Target, a phage transcriptional activator of the RinA family from Garciella nitratireducens (possibly one domain of it): MNNMYKKTIRLLGDYNAMKAHIQKLKRDIENIDYIGVSASSTEDTVSKTNKFYSAVENEVVDREKFVENTTKEIKRLELEVKNIDEAYKILSDKEKKVIKLKYFETNNNEWFKIAWKVGYSEQHCRRIRNHAVKKMEKVIFGK
Starting antibody Fv, heavy chain then light chain: VH: QVQLVQSGAEVKKPGASVKVSCETSGYTLTNFIISWVRQAPGHGLEWMGWINFKSGTTNYAQKLQGRVTMTTDTSTSTAYMELRSLRSDDTAVYYCARNTLLTGTLKYWGQGTLVTVSS VL: DIQMTQSPSSVSASVGDRVTITCRASQGVKYFLAWFQHKPGKAPKLLIYAAILLQSGVPSRFSGSGSGTDFTLTISSLQPEDFATYYCQQNYQLPLTFGQGTRLEIK

In silico complex, binder last:
């Protein structure tokens, strides 16, 4: 019970990082420039083993294994973000504003700044956050 | 934002050749693969081949081997597909598309070029 | 060559219906499969890549499933703009090959 509440806060704190990681993984499998390893050095999709050397991982990476594992991880992260987004939708307007300012925006996430922006005390903002996290916990981890 | 712009429609007689251009923009100086895909009236999509834009290395569909040539001009960021010894069943819309290297996915497409072969 | 067989060849359906299109590869292609939407006079539009990943900007009513040889495109609730021809394509090995297409028509 307390463990699920703490997990929910951890997920909210990781929300932006998960979204950024999804985009990084998508770039990795779309073979955009930053991977660095030329397909000409290892042959493309017709190579006997489909192996290539990934500059990002600095290892020999089997194309089939890399695409499969990366696709599964993208899907896993997308489902976690979706669960947070759906839990967010059930919140009241006050709860949405506090959660968004605290966890989803990239700046002004200190409690005194949030309090100033929404017009409540820091203590009241923390109570709103706590109530919202309990609601979100039930949606994300309930049953 | 990757963009592919193709040359305009062409009408040809049997036995002639056609050369379709595909100008790419909205990318950094990196290597990528351009596929050519066509669709004849009443038919599905057919992959014709691809070219590695930087190296010029090609792979053609066996059906078209000997009649098709794909080239690139890196100074103008343009890929070309030439189809020779045209027949009436070469009447189609011809597309260029950019492959992703790892997944081989045709993510970005040109607008298409209608080539009509008639006597 | 890897042959891709789509089923059905055409579907007649109404707005709001759930539609399922299948694609079978003649040999295993792992996750190397894409789904395209093609409307007359337009370029094909990528919907799904890596068998299951939704392309950016594609509505969430589209989903892909499967791996290996058997794949499914599902549209959970048809919209008027979804009437088009749909193609699967394997990109596991050369030559790249498309399914024959599934035409989705208004009932």
């Amino acid at each position: 019970m307390n463990n699920m509440y703490k997990k929910t806060i951890r997920l909210l704190g990781d929300y932006n990082a998960m979204k950024a990681h999804i985009q990084k993984l998508k770039r990795d499998i779309e073979n955009i420039d930053y991977i660095g390893v030329s397909a000409s050095s290892t042959e493309d999709t017709v190579s006997k083993t489909n192996k290539f050397y990934s500059a990002v991982e600095n290892e020999v990476v089997d194309r089939e294994k890399f695409v499969e594992n990366t696709t599964k991880e993208i899907k896993r992260l997308e489902l976690e973000v979706k669960n947070i987004d759906e839990a967010y939708k059930i919140l009241s307007d006050k709860e949405k504003k506090v959660i968004k300012l605290k966890y989803f925006e990239t700046n002004n996430n200190e409690w005194f700044k949030i309090a100033w922006k929404v017009g409540y005390s820091e203590q009241h903002c923390r109570r709103i956050r706590n109530h919202a996290v309990k609601k979100m916990e039930k949606v994300i981890f309930g049953k | 934002q990757v963009q592919l712009v193709q040359s305009g429609a062409e009408v040809k007689k049997p036995g002639a050749s056609v050369k379709v251009s595909c100008e790419t923009s909205g990318y950094t100086l990196t290597n990528f693969i351009i596929s050519w895909v066509r669709q004849a009236p009443g038919h599905g999509l057919e992959w014709m081949g691809w070219i590695n834009f930087k190296s010029g290395t090609t792979n053609y569909a066996q059906k078209l081997q000997g009649r098709v040539t794909m080239t690139t001009d890196t100074s103008t960021s343009t890929a070309y597909m030439e189809l020779r010894s045209l027949r009436s069943d070469d009447t189609a819309v011809y597309y260029c598309a950019r492959n992703t290297l790892l997944t081989g996915t045709l993510k970005y497409w040109g607008q298409g070029t209608l080539v009509t072969v008639s006597s | 060559d890897i042959q891709m067989t789509q089923s059905p060849s055409s579907v007649s359906a109404s707005v709001g219906d759930r539609v399922t299109i299948t694609c079978r590869a003649s040999q295993g292609v792992k996750y190397f499969l894409a789904w395209f939407q093609h409307k007359p006079g337009k370029a094909p539009k990528l919907l799904i890549y890596a068998a299951i990943l939704l392309q950016s900007g594609v509505p969430s009513r589209f989903s892909g499933s499967g791996s290996g040889t058997d794949f499914t495109l599902t549209i959970s609730s048809l919209q008027p703009e979804d009437f088009a021809t749909y193609y699967c394509q394997q990109n596991y090995q050369l030559p790249l090959t498309f399914g024959q297409g599934t035409r989705l028509e208004i009932k």

The site is built mostly from target helices, with a loop running from N31 to A39 beside them. It mixes acidic residues (E30, D33, E64, E68), basic ones (R63, K72) and greasy ones (I29, F66, V67, I74). In the starting model, the heavy chain's third loop lies along I29, E30 and N31, while the light chain covers E64, E68 and T71. Residues are numbered sequentially along each chain. All structures here are computed, and every effect on binding is a structure prediction model's judgement of the interface, not a laboratory result.

Each trial changes the working design, the best one so far.

**Trial 1: light-chain F32D + L94G**

What happens when light-chain F32, in the first loop, becomes an aspartate and L94, in the third, becomes a glycine? This mutant is predicted to impair binding severely, so the working design stays. F32 rests on the target's R63, E64 and V67, while L94 has no lasting contact. The model can't place the mutant with confidence, so its new contacts can't be read. A likely reason is that D32 brings a negative charge close to E64 and gives up a greasy surface.

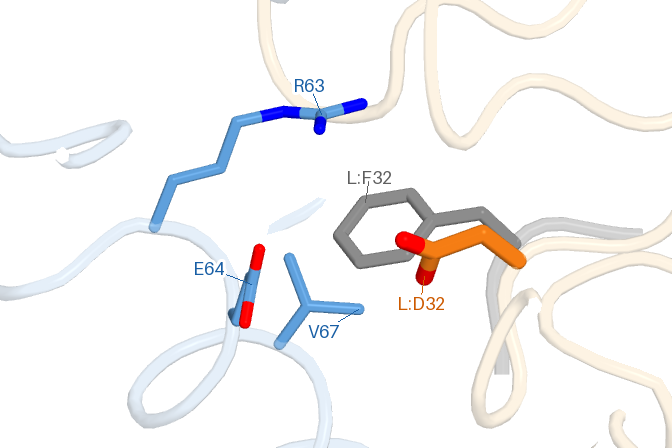
Light-chain F32D near the target's R63, E64 and V67, with the old side chain gray, the new one orange and the target blue; the mutant is laid onto the earlier pose. Throughout, dashed lines are the polar contacts of just the one model drawn; a bond that most other predictions lack is treated as absent in the text.

**Trial 2: light-chain Y31D + Y92G**

Can the light chain do without two tyrosines, Y31 in the first loop and Y92 in the third? The model says no: binding is predicted to be much weaker, and the mutant is dropped. Y31 covers the target's E68 and K72, and Y92 both touches and hydrogen-bonds E64. No trustworthy pose replaces them. Losing two aromatic side chains, one of them to a negative charge near E68, probably explains much of the damage.

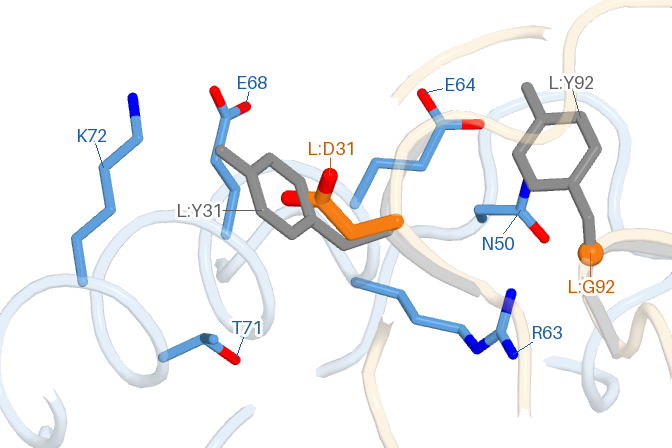
Light-chain Y31D and Y92G, laid onto the earlier pose, with the target's N50, R63, E64, E68, T71 and K72.

**Trial 3: heavy-chain L102I + light-chain Y31F + Y92R**

What if the same two tyrosines become phenylalanine and arginine, while L102 in the heavy chain's third loop becomes isoleucine? Together these mutations are predicted to improve binding, and the mutant becomes the working design. I102 keeps its contacts with I29, F52 and F66 and its backbone hydrogen bond to R63, but leaves the target's N31. F31 still covers E68 and K72 and now reaches T71. R92 trades a hydrogen bond for a salt bridge with E64, and that pairing of opposite charges plausibly helps. The pose also shifts, so the gain can't be assigned to one mutation.

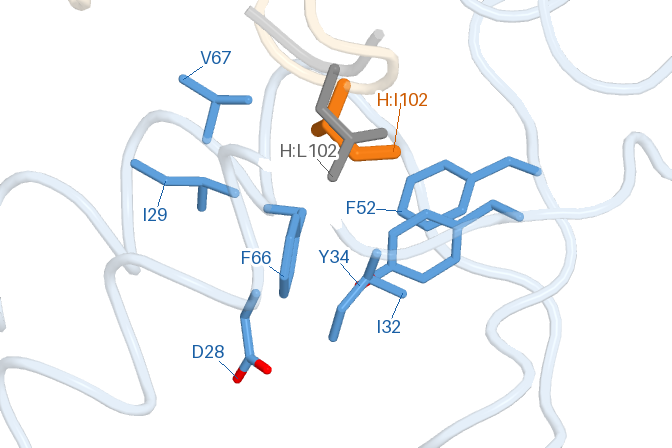
Heavy-chain L102I with the target's D28, I29, I32, Y34, F52, F66 and V67.

**Trial 4: light-chain Y49I + A50Q**

Does the light chain need a tyrosine at 49, a framework position, and a small alanine at 50, in the second loop? Swapping both is predicted to impair binding badly, and the working design is unchanged. Y49 lies against the target's E30 and hydrogen-bonds it; A50 touches T71. The mutant has no reliable pose to compare. Isoleucine's side chain can't make a hydrogen bond, which may account for part of the loss, though A50Q could contribute too.

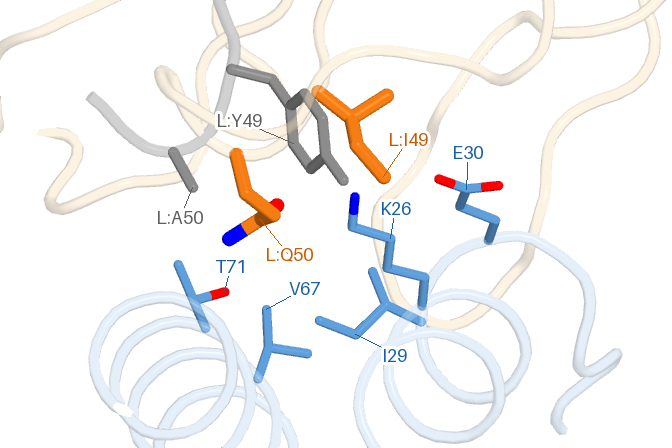
Light-chain Y49I and A50Q with the target's K26, I29, E30, V67 and T71.

**Trial 5: heavy-chain T57G + light-chain L53S**

How much rides on T57, in the heavy chain's second loop, and L53, in the light chain's second loop? A great deal, taken together: predicted binding falls sharply, and the mutant is set aside. T57 has no steady contact with the target, but L53 sits on T71 and I74. The mutant's own contacts are too uncertain to describe. Serine is smaller and more polar than leucine, so a lost greasy contact with I74 is the likelier cause.

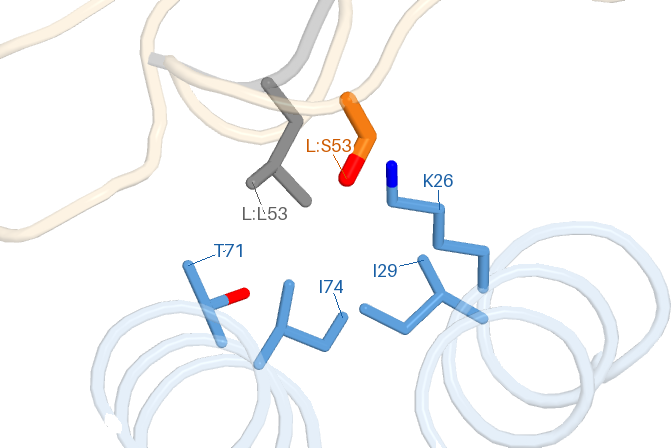
Light-chain L53S with the target's K26, I29, T71 and I74.

**Trial 6: heavy-chain I33Q + N52D**

What do two polar mutations do in the heavy chain, one in the first loop and one in the second? Predicted binding is about the same, and the working design is kept. I33 and N52 only graze the target's E43, and Q33 and D52 make no steady contact at all. As the pose shifts, heavy-chain L101 gains I32 while light-chain N91 loses its backbone hydrogen bond to R63. With so little contact at either position beforehand, a small effect is unsurprising.

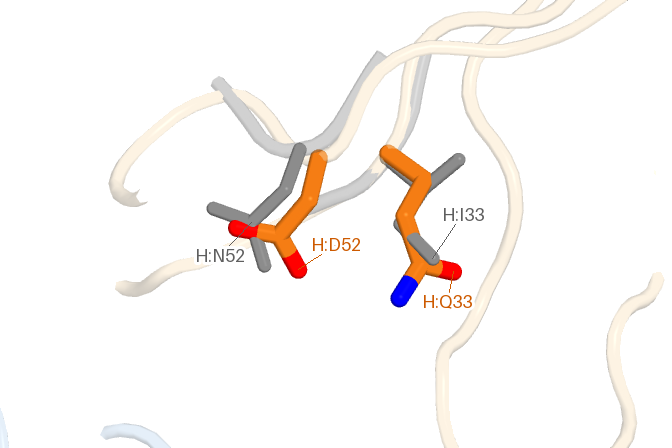
Heavy-chain I33Q and N52D, with the old binder laid onto the new pose and no target residue close enough to be drawn.

**Trial 7: heavy-chain T30R + light-chain F32L**

Is there room for an arginine at heavy-chain 30, in the first loop, along with a leucine at light-chain 32? The pair is predicted to improve binding, and it is carried forward. T30 touches only the target's D33; R30 forms a salt bridge with D33 and also reaches Y34 and I35. L32 keeps all of F32's contacts: R63, E64 and V67. The pose moves, and heavy-chain N31 now hydrogen-bonds Y34. The new charge pairing with D33 is a reasonable explanation, but the leucine's share is unknown.

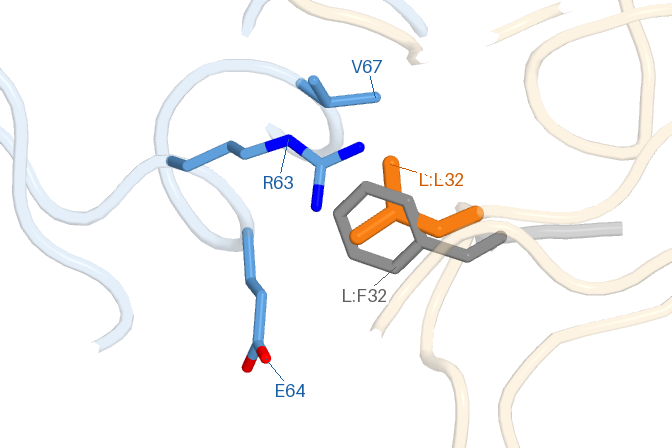
Light-chain F32L with the target's R63, E64 and V67.

**Trial 8: heavy-chain T57S + light-chain K30G + I52L**

What follows from three modest mutations: T57S in the heavy chain's second loop, and K30G and I52L in the light chain's first and second? Binding is predicted to improve, so this mutant becomes the working design. S57 grazes the target's E43 just as T57 does. G30 swaps side-chain contact with E64 for a backbone hydrogen bond to it. L52 still covers T71 and K75 but loses a backbone hydrogen bond to K75, and heavy-chain I102 leaves F66. These contacts don't clearly explain the gain.

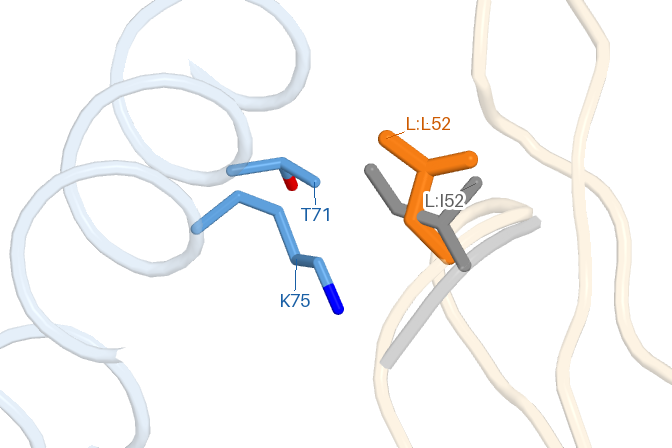
Light-chain I52L with the target's T71 and K75.

**Trial 9: heavy-chain L101H + light-chain L53Y + R92L**

Will the interface accept a histidine at heavy-chain 101, in the third loop, with a tyrosine at light-chain 53 and a leucine at 92? It is predicted not to: binding suffers heavily, and the working design stands. L101 touches the target's N31, Y34 and T42, with backbone hydrogen bonds to E30 and N31. L53 covers T71, I74 and K75, and R92 holds its salt bridge with E64. No confident pose shows what takes their place. Leucine can't replace arginine's charge opposite E64, which is probably one part of the cost.

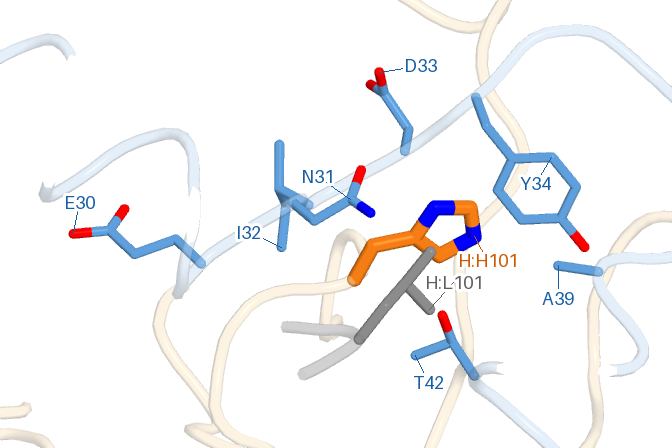
Heavy-chain L101H, laid onto the earlier pose, with the target's E30, N31, I32, D33, Y34, A39 and T42.

**Trial 10: heavy-chain N31M + I102D + light-chain Q93R**

What if heavy-chain N31 turns greasy, I102 turns acidic, and light-chain Q93, in the third loop, turns basic? The combination is predicted to impair binding severely, and it goes no further. N31 hydrogen-bonds the target's Y34, G36 and V37; M31 keeps no steady contact. D102 gives up I29, F52 and the bond to R63 for a backbone hydrogen bond with E30. R93 does gain a salt bridge with E57, but the shifted pose loses the one between heavy-chain R98 and D33. A charged side chain is a poor substitute for I102 beside I29 and F52, a likely factor here.

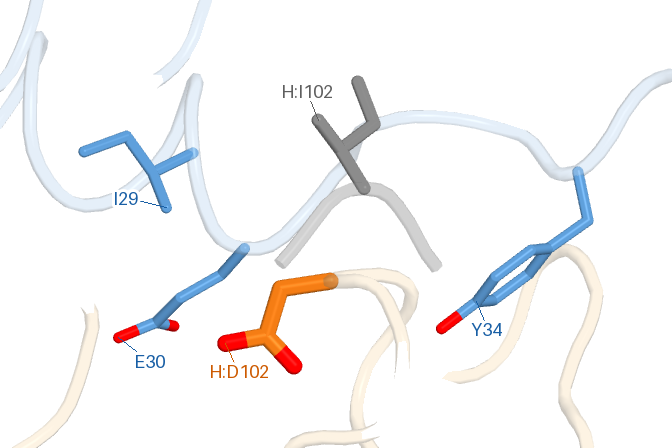
Heavy-chain I102D with the target's I29, E30 and Y34, the old binder laid onto the new pose.

**Trial 11: light-chain L32F + R92Y**

What happens if light-chain 32 and 92 go back to their starting residues? Predicted binding gets worse, though not drastically, and the mutant is not kept. F32 touches the same target residues as L32: R63, E64 and V67. Y92 retains the backbone hydrogen bond to R63 and hydrogen-bonds E64, but loses the salt bridge and contact with N50. The missing charge pair is the clearest candidate, although L32F isn't tested alone.

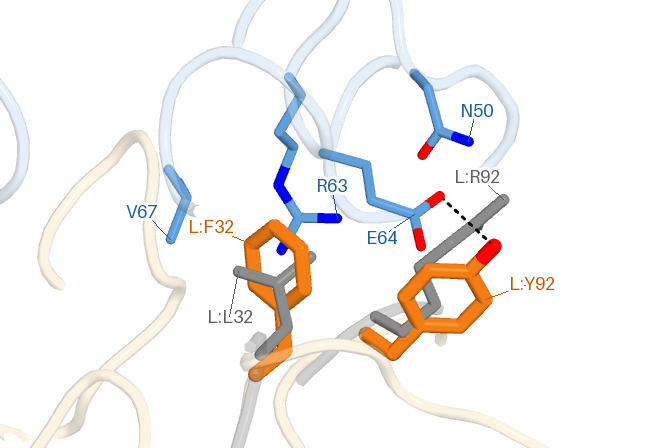
Light-chain L32F and R92Y with the target's N50, R63, E64 and V67.

**Trial 12: heavy-chain S55V + T103L + Y108F**

Can three heavy-chain positions, 55 in the second loop and 103 and 108 in the third, all become less polar? Binding is predicted to drop steeply, leaving the working design in place. V55 gains contact with the target's T42, while F108 loses I32. T103 hydrogen-bonds I29 and R63 and touches V67; L103 only touches R63. The pose shifts, and heavy-chain N31 loses its hydrogen bonds to Y34. Leucine's side chain can't hydrogen-bond as threonine's does, which may be much of the problem.

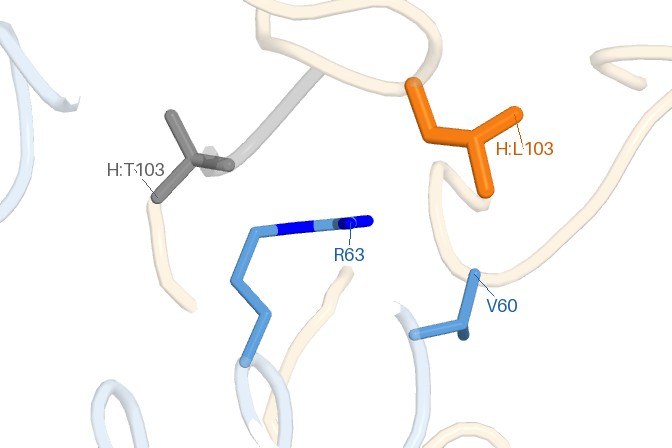
Heavy-chain T103L with the target's V60 and R63, the old binder laid onto the new pose.

**Trial 13: heavy-chain N99T + light-chain L53P**

Does proline work at light-chain 53, paired with a threonine at heavy-chain 99, in the third loop? The prediction is a large loss of binding, and the mutant is discarded. N99 merely grazes the target's I32, and T99 doesn't touch it. P53 keeps T71 but loses I74 and K75. The pose also shifts, costing heavy-chain N31 its hydrogen bonds to Y34 and R98 its salt bridge with D33. Proline's smaller greasy surface probably contributes.

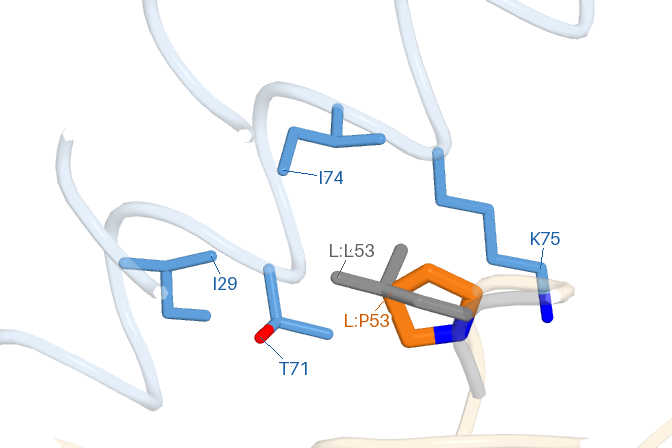
Light-chain L53P with the target's I29, T71, I74 and K75.

**Trial 14: heavy-chain I102V + T103S + light-chain F31S**

What does trimming three contact residues do, two in the heavy chain's third loop and one in the light chain's first? It is predicted to impair binding, and the working design remains. V102 holds I29 and R63 and gains the target's N31 and F66, but loses F52. S103 keeps only its backbone pairing with I29. S31 just grazes E68, having left T71 and K72. Less side-chain surface, most obviously at light-chain 31, is the likely reason.

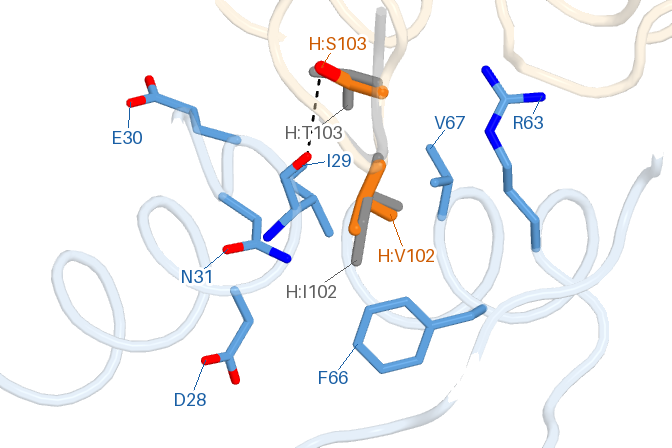
Heavy-chain I102V and T103S with the target's D28, I29, E30, N31, R63, F66 and V67.

**Trial 15: heavy-chain W50I + light-chain L52W + R92H**

How does the interface respond when heavy-chain W50, in the second loop, becomes isoleucine, while light-chain L52 becomes tryptophan and R92 histidine? Predicted binding falls far, and the mutant is rejected. I50 leaves the target's V46 for F52 and Y53. W52 gains a hydrogen bond to T71 and contact with I74 but loses K75. H92 still hydrogen-bonds E64, without the salt bridge. The pose shifts, and heavy-chain N31 loses Y34 entirely. Histidine's weaker positive charge may matter, but the three effects can't be separated.

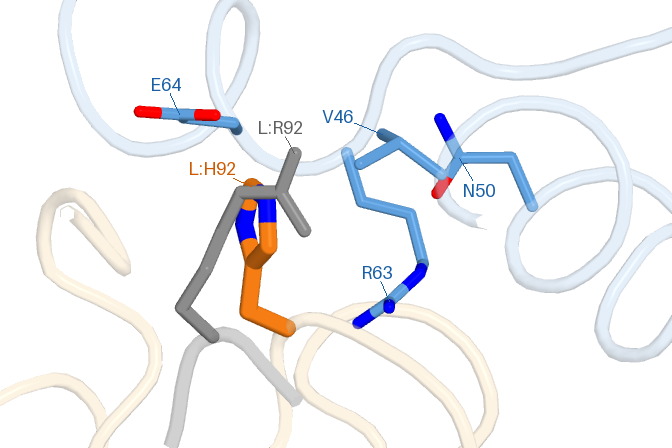
Light-chain R92H with the target's V46, N50, R63 and E64.

**The final design**

The best design is the mutant from trial 8. It carries heavy-chain T30R + T57S + L102I and light-chain K30G + Y31F + F32L + I52L + Y92R, and its predicted binding is far better than the starting design's.

Final antibody Fv, heavy chain then light chain: VH: QVQLVQSGAEVKKPGASVKVSCETSGYTLRNFIISWVRQAPGHGLEWMGWINFKSGSTNYAQKLQGRVTMTTDTSTSTAYMELRSLRSDDTAVYYCARNTLITGTLKYWGQGTLVTVSS VL: DIQMTQSPSSVSASVGDRVTITCRASQGVGFLLAWFQHKPGKAPKLLIYAALLLQSGVPSRFSGSGSGTDFTLTISSLQPEDFATYYCQQNRQLPLTFGQGTRLEIK

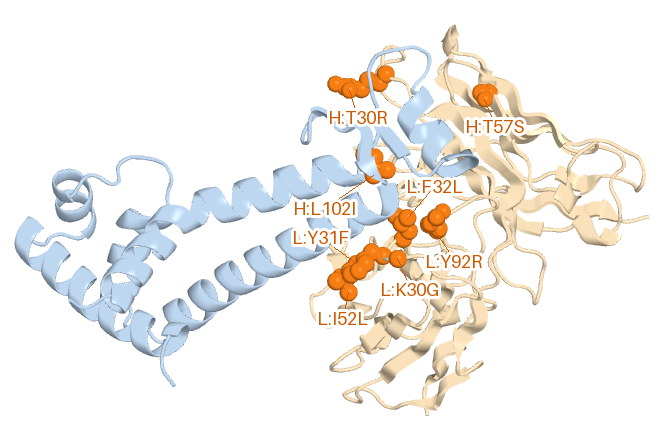
The whole final complex, target pale blue and binder pale orange, with the side chains that differ from the start shown as orange spheres.

**What this target wants from a binder**

The predictions favor positive charge opposite the target's acidic residues. Arginine at light-chain 92 pairs with E64, and every mutant that replaces it does worse, though always alongside other mutations. Arginine at heavy-chain 30 pairs with D33, but it is tested only together with F32L.

They also favor greasy side chains of the right size. Light-chain 53 looks best as leucine, on T71, I74 and K75: serine, tyrosine and proline all appear in much weaker mutants. Light-chain 31 suits an aromatic residue, and 32 a greasy one, with aspartate to be avoided at both. Heavy-chain 102 suits isoleucine, beside I29 and F52; aspartate there comes with a large loss.

Hydrogen-bonding residues seem worth keeping at heavy-chain N31 and T103 and at light-chain Y49, since greasy replacements accompany large losses. Heavy-chain 33 and 52 look tolerant, but they were tested in an earlier pose, and both make fuller contact with E43 in the final one. Because every mutant here combines mutations, each of these preferences is a guide to test one change at a time.